Target, a DUF6547 family protein from Verrucomicrobiota: MSTPLQLYKKLLDGLVSIRTDVLGMWIRDRGWPELPENQKFNELLAQLTPEQREVVADIAAQARDGGIHDALVHLHDQICIDGLRLVQNGIELPVEPFDTQLYWDWTARCLGADWPDEQPQTTHLDGNSTRHEQMVDAVPKD

Starting nanobody, numbered sequentially along its chain: QVQLVESGGGLVQAEGSLRLSCLVSGDYIIFNTMGWYRQAPGKQREFVARISRFGGTYYADSVRGRFTISKDNSKKTLYLQMGSLQPEDTAVYYCRLYGKRSYWGQGTQVTVSS

Structure prediction before any mutation:
């Protein structure tokens, strides 16, 4: 049923979806569950303004996203350099199906970009990319 | 466009040290992951070290404990401090910027004589 490309897309979109967790809500609003091991966190939160809690929640989200990104960088190198292959039900997932890096495809999806093959076609001549229309550096800027 | 220019290679005696530099120019995110790779004649390019956006490091087993990767974001420079060099470290060393695609420098030659 699933093509290799569909499995690739599903893997990455699953990794986008796991970013939704309760930690941000705990920091912004509820605090941690009332257990002895969590007391220090809740004591800190009680000292913070809503604006400060928002910053801490953003820091936590950035740390989580950074961890996923770094894991995908490592996995990408194992696939591209060390010959690791991901196989689901006998179907091998593609390597760089969009000529982009695994961790980059995940990052683009986190930001809401459509998959490249699901976007309107560009005005390329006979299948060639128009180089000056697509010469924008894809390396993210701060 | 981003450009990567390695420097600091050369000829060194076994057990010696070298420090490689990689200057990044052009449109560049200061906090991107960067790494070092190397390629000996007739061999495939191999991973040496990687430094993440916030400074976490990862090393190939063959260089762990002897090499140190670092970066200076204000100078837009990636470094590789290589110590206890051995003849098998002889290679062209490439820096890499982990972006939408891999961005590579032209390489710098390191030759370790016995």

All structures and binding effects here, however plausible, are computed rather than measured.

## Variant 1

True or false: the F54Y+G99S variant would outperform the parent (the best design so far) in binding the target.

Prediction: False, it would underperform. In CDR2, Phe54 packs against target Gln62, whereas Tyr54 hydrogen-bonds to it. In CDR3, Ser99 keeps glycine's backbone hydrogen bond to target Tyr103. The pose shifts, but the contacts do not explain the decline.

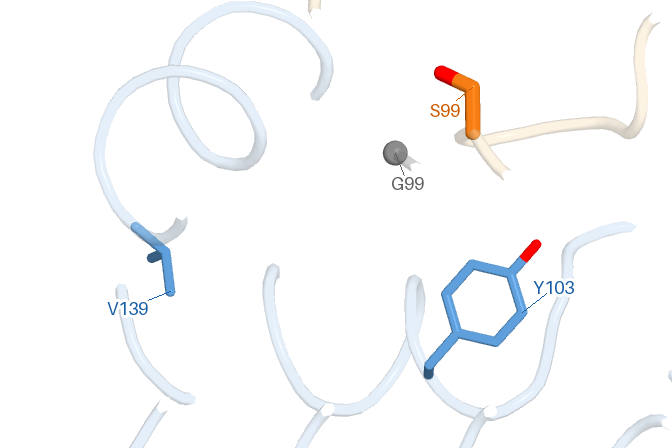
G99S near target Tyr103 and Val139, with the old side chain gray, the new one orange and target residues blue. Here and below, any dashes link polar atoms that lie close in one sampled model; the text follows the consensus of the predictions, so the two can differ.

## Variant 2

Does I29F+N32W+F54N+Y98A reduce the binder's affinity for the target?

Prediction: Yes, sharply, and no reliable pose emerges. Ile29 and Asn32 in CDR1 have no steady contacts to lose, but Phe54 touches target Gln62. Tyr98 in CDR3 packs against target Val73, Asp77 and Tyr103 and hydrogen-bonds to Asp77. Losing that ring is a likely cause, though not an isolated one.

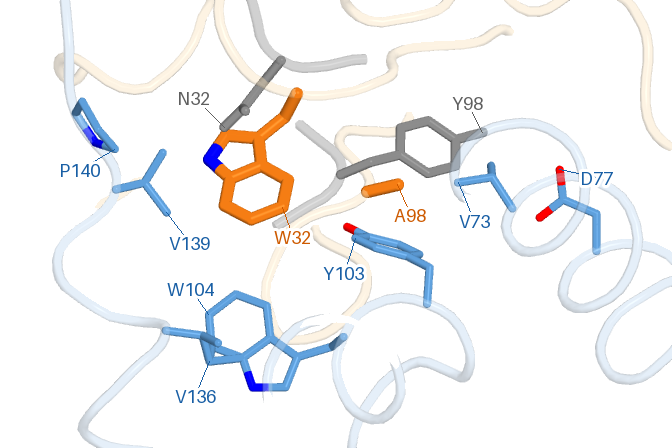
Y98A and N32W, with target residues including Val73, Asp77, Tyr103 and Trp104.

## Variant 3

Does F31G+Y98S strengthen, weaken or preserve binding to the target?

Prediction: Weakens it greatly, leaving the pose uncertain. Phe31 in CDR1 has no steady contact, so suspicion again falls on position 98. Serine retains a hydroxyl but lacks tyrosine's reach and packing surface.

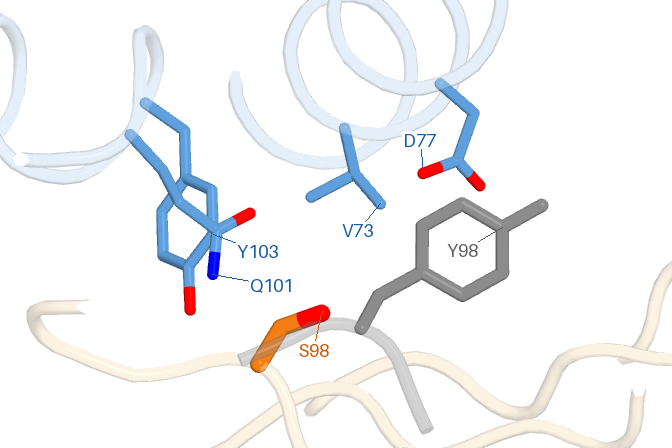
Y98S near target Val73, Asp77, Gln101 and Tyr103.

## Variant 4

Does F54Y+S102A weaken the interaction between binder and target?

Prediction: No, the interaction tightens. Tyr54 again trades packing for a hydrogen bond to target Gln62 as the pose shifts. Ala102 in CDR3, like serine, only grazes target Gln101. Since Variant 1 also carries F54Y, its effect evidently depends on, or is outweighed by, the accompanying change. This variant becomes the parent.

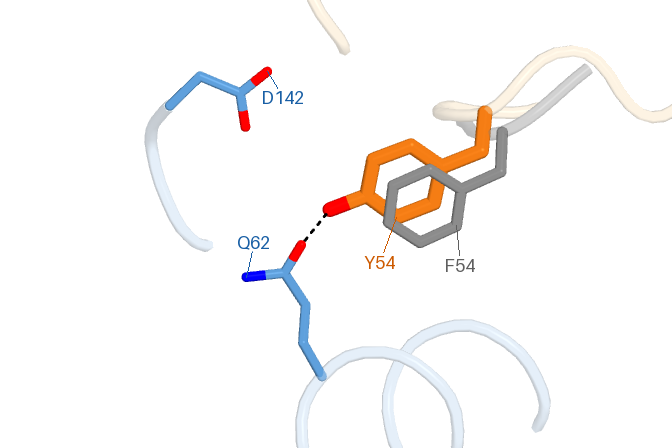
F54Y with target Gln62 and Asp142.

## Variant 5

Is the F31L+Y54R variant a poorer binder than the parent?

Prediction: Yes, a poorer binder. In a shifted pose, Leu31 loses phenylalanine's faint touch on target Asp142. Arg54 keeps the hydrogen bond to target Gln62 and adds packing there, so the contacts offer no clear explanation.

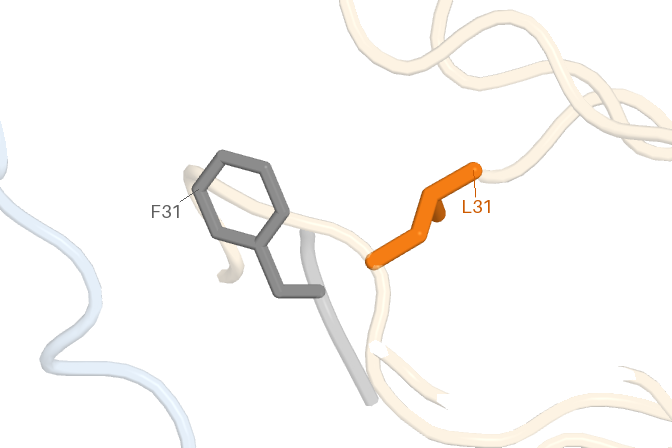
F31L, with the old binder laid onto the new pose and no target residue close enough to draw.

## Variant 6

True or false: the F31D+R50K+Y54F+Y98V variant would outperform the parent.

Prediction: False, it would fall far short, with no dependable pose. In the parent, Arg50 of CDR2 packs against target Val73 and His74, hydrogen-bonds to His74 and forms a salt bridge with Asp77. Lysine keeps the charge but may not reproduce that network. The variant also removes Tyr98's ring, Tyr54's hydroxyl and the marginal Phe31, so blame cannot be assigned.

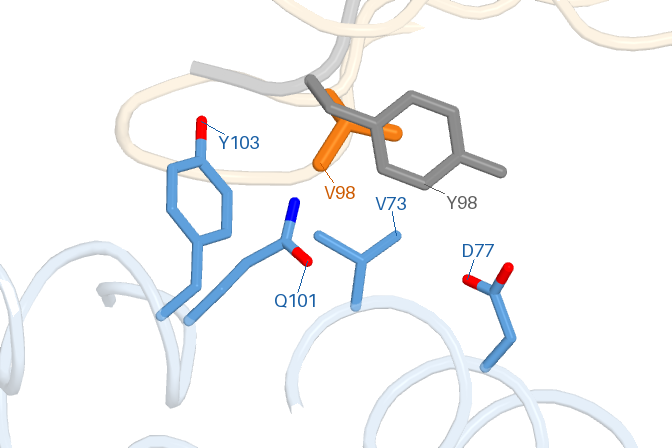
Y98V near target Val73, Asp77, Gln101 and Tyr103.

## Variant 7

Does F31E+T57I reduce the binder's affinity for the target?

Prediction: No, it raises it. Neither Glu31 nor Ile57 in CDR2 contacts the target steadily, so the benefit may come from the shifted pose. Binder Tyr54 leaves target Gln62 to pack against Gly66 and His69, while binder Tyr58 gains a hydrogen bond to target Asp70. Binder Arg50 lets go of His74. Both changes carry forward.

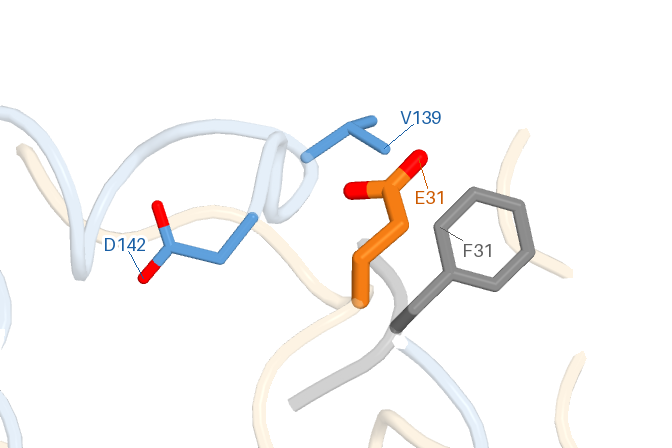
F31E with target Val139 and Asp142.

## Variant 8

What is the best estimate for R50I+Y54H+G56R+A102P: does it strengthen, weaken or preserve binding?

Prediction: Weakens it severely, and the pose cannot be trusted. Isoleucine cannot replace Arg50's salt bridge to target Asp77, and histidine offers a smaller ring than Tyr54. Arg56 adds bulk beside target Asp70, while Pro102 constrains CDR3 near target Gln101. Any of these could contribute.

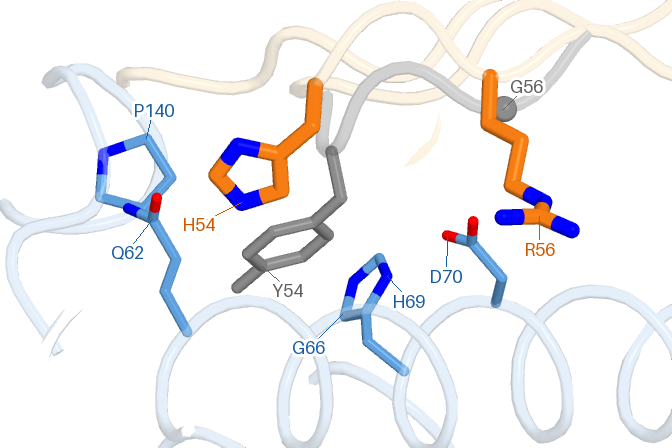
Y54H and G56R laid onto the earlier design's pose, near target Gly66, His69 and Asp70.

## Variant 9

Does D27E+S52N weaken the interaction?

Prediction: Yes, greatly. Glu27 in CDR1 loses a marginal contact with target Asp137. Asn52 in CDR2 keeps serine's hydrogen bond to target Asp70 and adds packing, but the pose shifts. Binder Tyr54 stops packing on His69, and Tyr58 on Asp70. Despite a new salt bridge from binder Arg101 to target Asp99, the larger residue at 52 may cost more by displacing its neighbors.

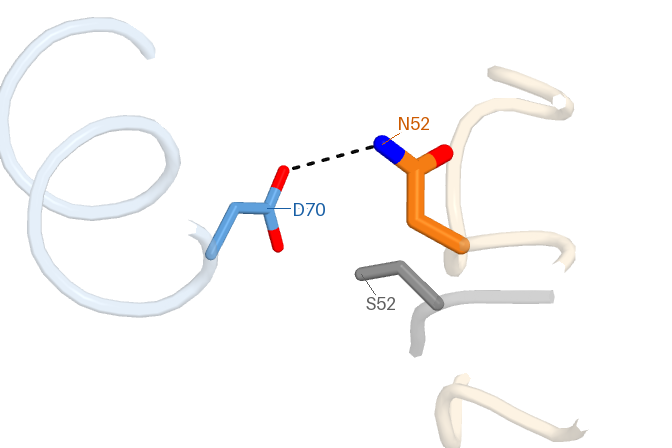
S52N beside target Asp70.

## Variant 10

Is the Y28D+I30A+R53P+G99S variant a poorer binder than the parent?

Prediction: No, a better binder. Asp28 loses a slight touch on target Asp137, position 30 remains without steady contact, and Pro53 gives up arginine's packing on target His69. Ser99 keeps the backbone bond to target Tyr103.

As the pose shifts, binder Tyr54 gains packing on target Asp65 and binder Arg101 forms a salt bridge with target Asp99, although binder Arg96 loses its hydrogen bond to target Gln101. No single change can be credited, and all four carry forward.

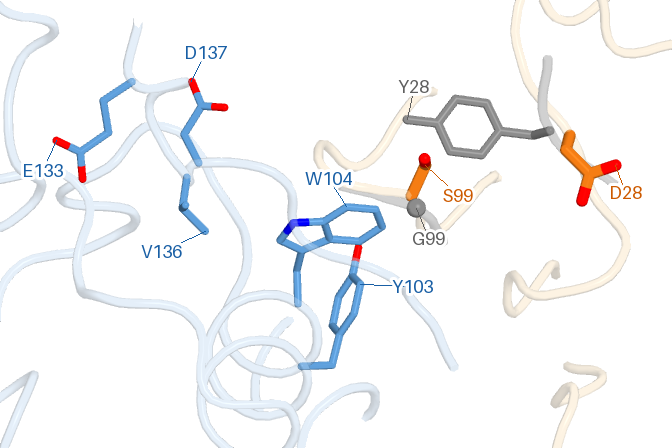
G99S and Y28D, with target residues including Tyr103, Trp104 and Asp137.

## Variant 11

True or false: the Y98A+S99L variant would outperform the parent.

Prediction: False, it would do far worse. Ala98 and Leu99 both make backbone hydrogen bonds to target Tyr103, and Leu99 adds one to target Gln101. These and small gains elsewhere apparently cannot replace Tyr98's packing and its hydrogen bond to target Asp77.

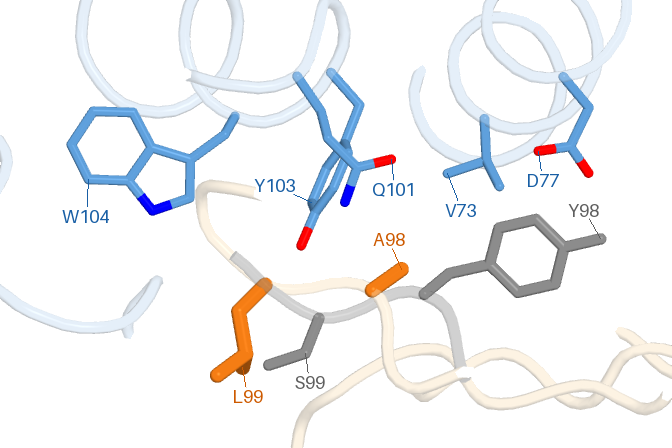
Y98A and S99L near target Val73, Asp77, Gln101 and Tyr103.

## Variant 12

Does S52T+S99G reduce the binder's affinity?

Prediction: Yes, it reduces it. Thr52 keeps the hydrogen bond to target Asp70 and adds packing, while Gly99 keeps the backbone bond to target Tyr103. The pose shifts without an obvious lost contact. Crowding at 52 or a looser CDR3 might be responsible.

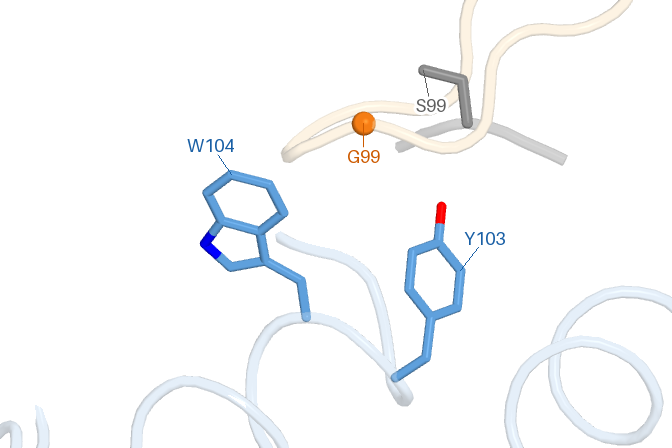
S99G near target Tyr103 and Trp104.

## Variant 13

Does Y58N+K100T strengthen, weaken or preserve binding?

Prediction: Weakens it substantially. The shorter Asn58 loses both the packing and the hydrogen bond that tyrosine makes with target Asp70. Threonine at binder position 100 keeps lysine's backbone bond to target Gln101 and packing on target Trp104, but swaps target Thr100 for Val136. Binder Tyr54 also leaves Asp65. The loss at 58 seems the likelier cause.

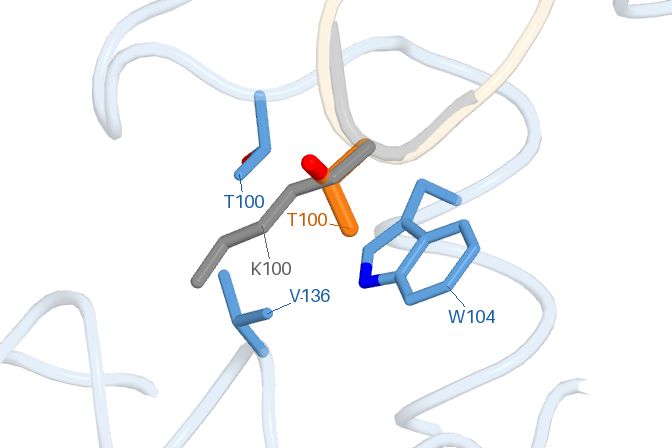
K100T near target Thr100, Trp104 and Val136.

## Variant 14

Does P53L+Y54F weaken the interaction?

Prediction: Yes, it weakens it. Leu53 only brushes target His69, where proline has no steady contact. In the shifted pose, Phe54 still packs against target Gly66 and His69 but not Asp65. Tyrosine's extra reach or proline's rigidity may matter.

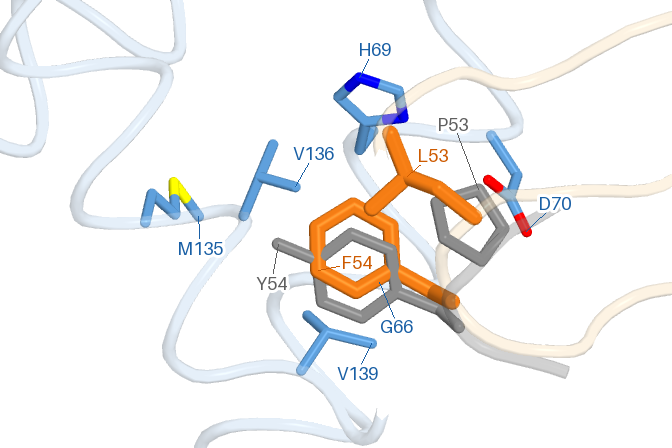
Y54F and P53L near target Gly66, His69 and Asp70, with the old binder laid onto the new pose.

## Variant 15

Is the R96Y+S99W variant a poorer binder than the parent?

Prediction: Yes, much poorer, with no credible pose. Neutral tyrosine cannot supply the salt bridge from Arg96 in CDR3 to target Asp77. Tryptophan may also be too bulky at 99, where the backbone bonds to target Tyr103.

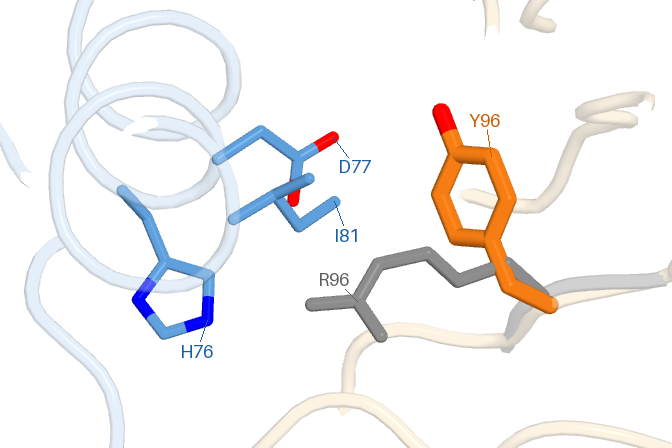
R96Y laid onto the earlier design's pose, near target His76, Asp77 and Ile81.

## Variant 16

True or false: the N32Q+Y98D+R101L+A102Y variant would outperform the parent.

Prediction: False, it would underperform badly. Asp98 retains only a backbone bond to target Tyr103 and brings negative charge near Asp77. Leu101 packs against target Asp99 and Thr100 but forfeits arginine's salt bridge. Gln32 loses faint contacts with target Trp104 and Lys141. Tyr102's added packing on target His76 apparently cannot compensate.

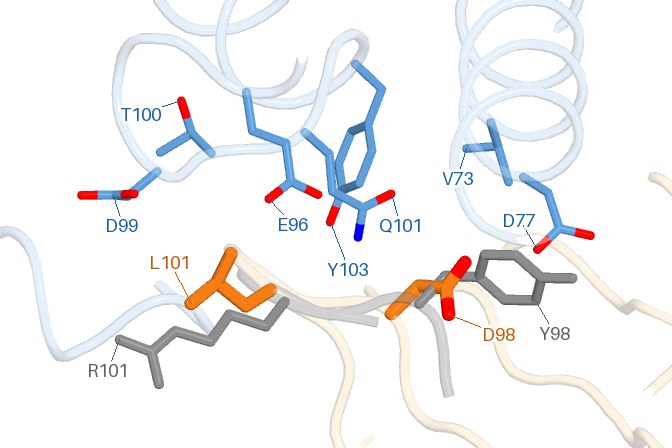
Y98D and R101L, with target residues including Val73, Asp77, Asp99 and Tyr103.

## Variant 17

Does S52I+G56S reduce the binder's affinity?

Prediction: Yes, steeply, and no convincing pose remains. Isoleucine lacks the hydroxyl with which Ser52 bonds to target Asp70, and Ser56 adds a side chain where glycine just brushes that residue. Both could disturb a close fit.

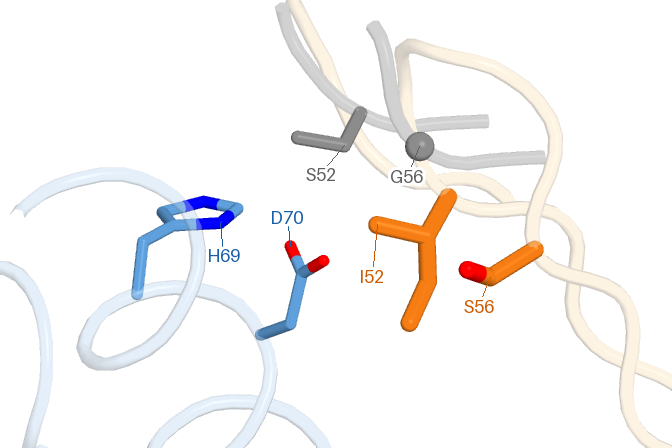
S52I and G56S near target His69 and Asp70.

## What the target wants

Variant 10 is the best design overall, with a confidently modelled interface and far better predicted binding than the start. It carries Y28D+I30A+F31E+R53P+F54Y+T57I+G99S+S102A.

Final sequence: QVQLVESGGGLVQAEGSLRLSCLVSGDDIAENTMGWYRQAPGKQREFVARISPYGGIYYADSVRGRFTISKDNSKKTLYLQMGSLQPEDTAVYYCRLYSKRAYWGQGTQVTVSS

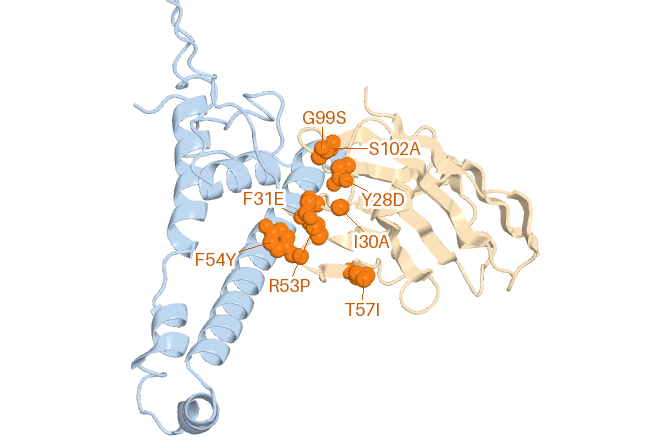
The final complex, with the target pale blue, the binder pale orange and changed side chains as orange spheres.

The predictions favor surrounding target Asp77 with salt bridges from binder Arg50 and Arg96 and hydrogen bonds from Tyr37 and Tyr98. Tyr98 also covers target Val73 and Tyr103, and every variant replacing it fares far worse, though always alongside other changes.

In CDR2, they favor a small hydrogen-bond donor, Ser52, together with Tyr58 at target Asp70, and Tyr54 lying across target Asp65, Gly66 and His69. In CDR3, they favor a small residue at 99, with its backbone bonded to target Tyr103, Lys100 against target Thr100 and Trp104, and Arg101 paired with target Asp99. Binder positions 28, 30, 31 and 57 tolerate change and make no steady contact.

The modelled results argue against enlarging binder positions 52, 56 or 99 beyond the final residues, removing the interface arginines, or giving up the tyrosine rings, even in exchange for new contacts.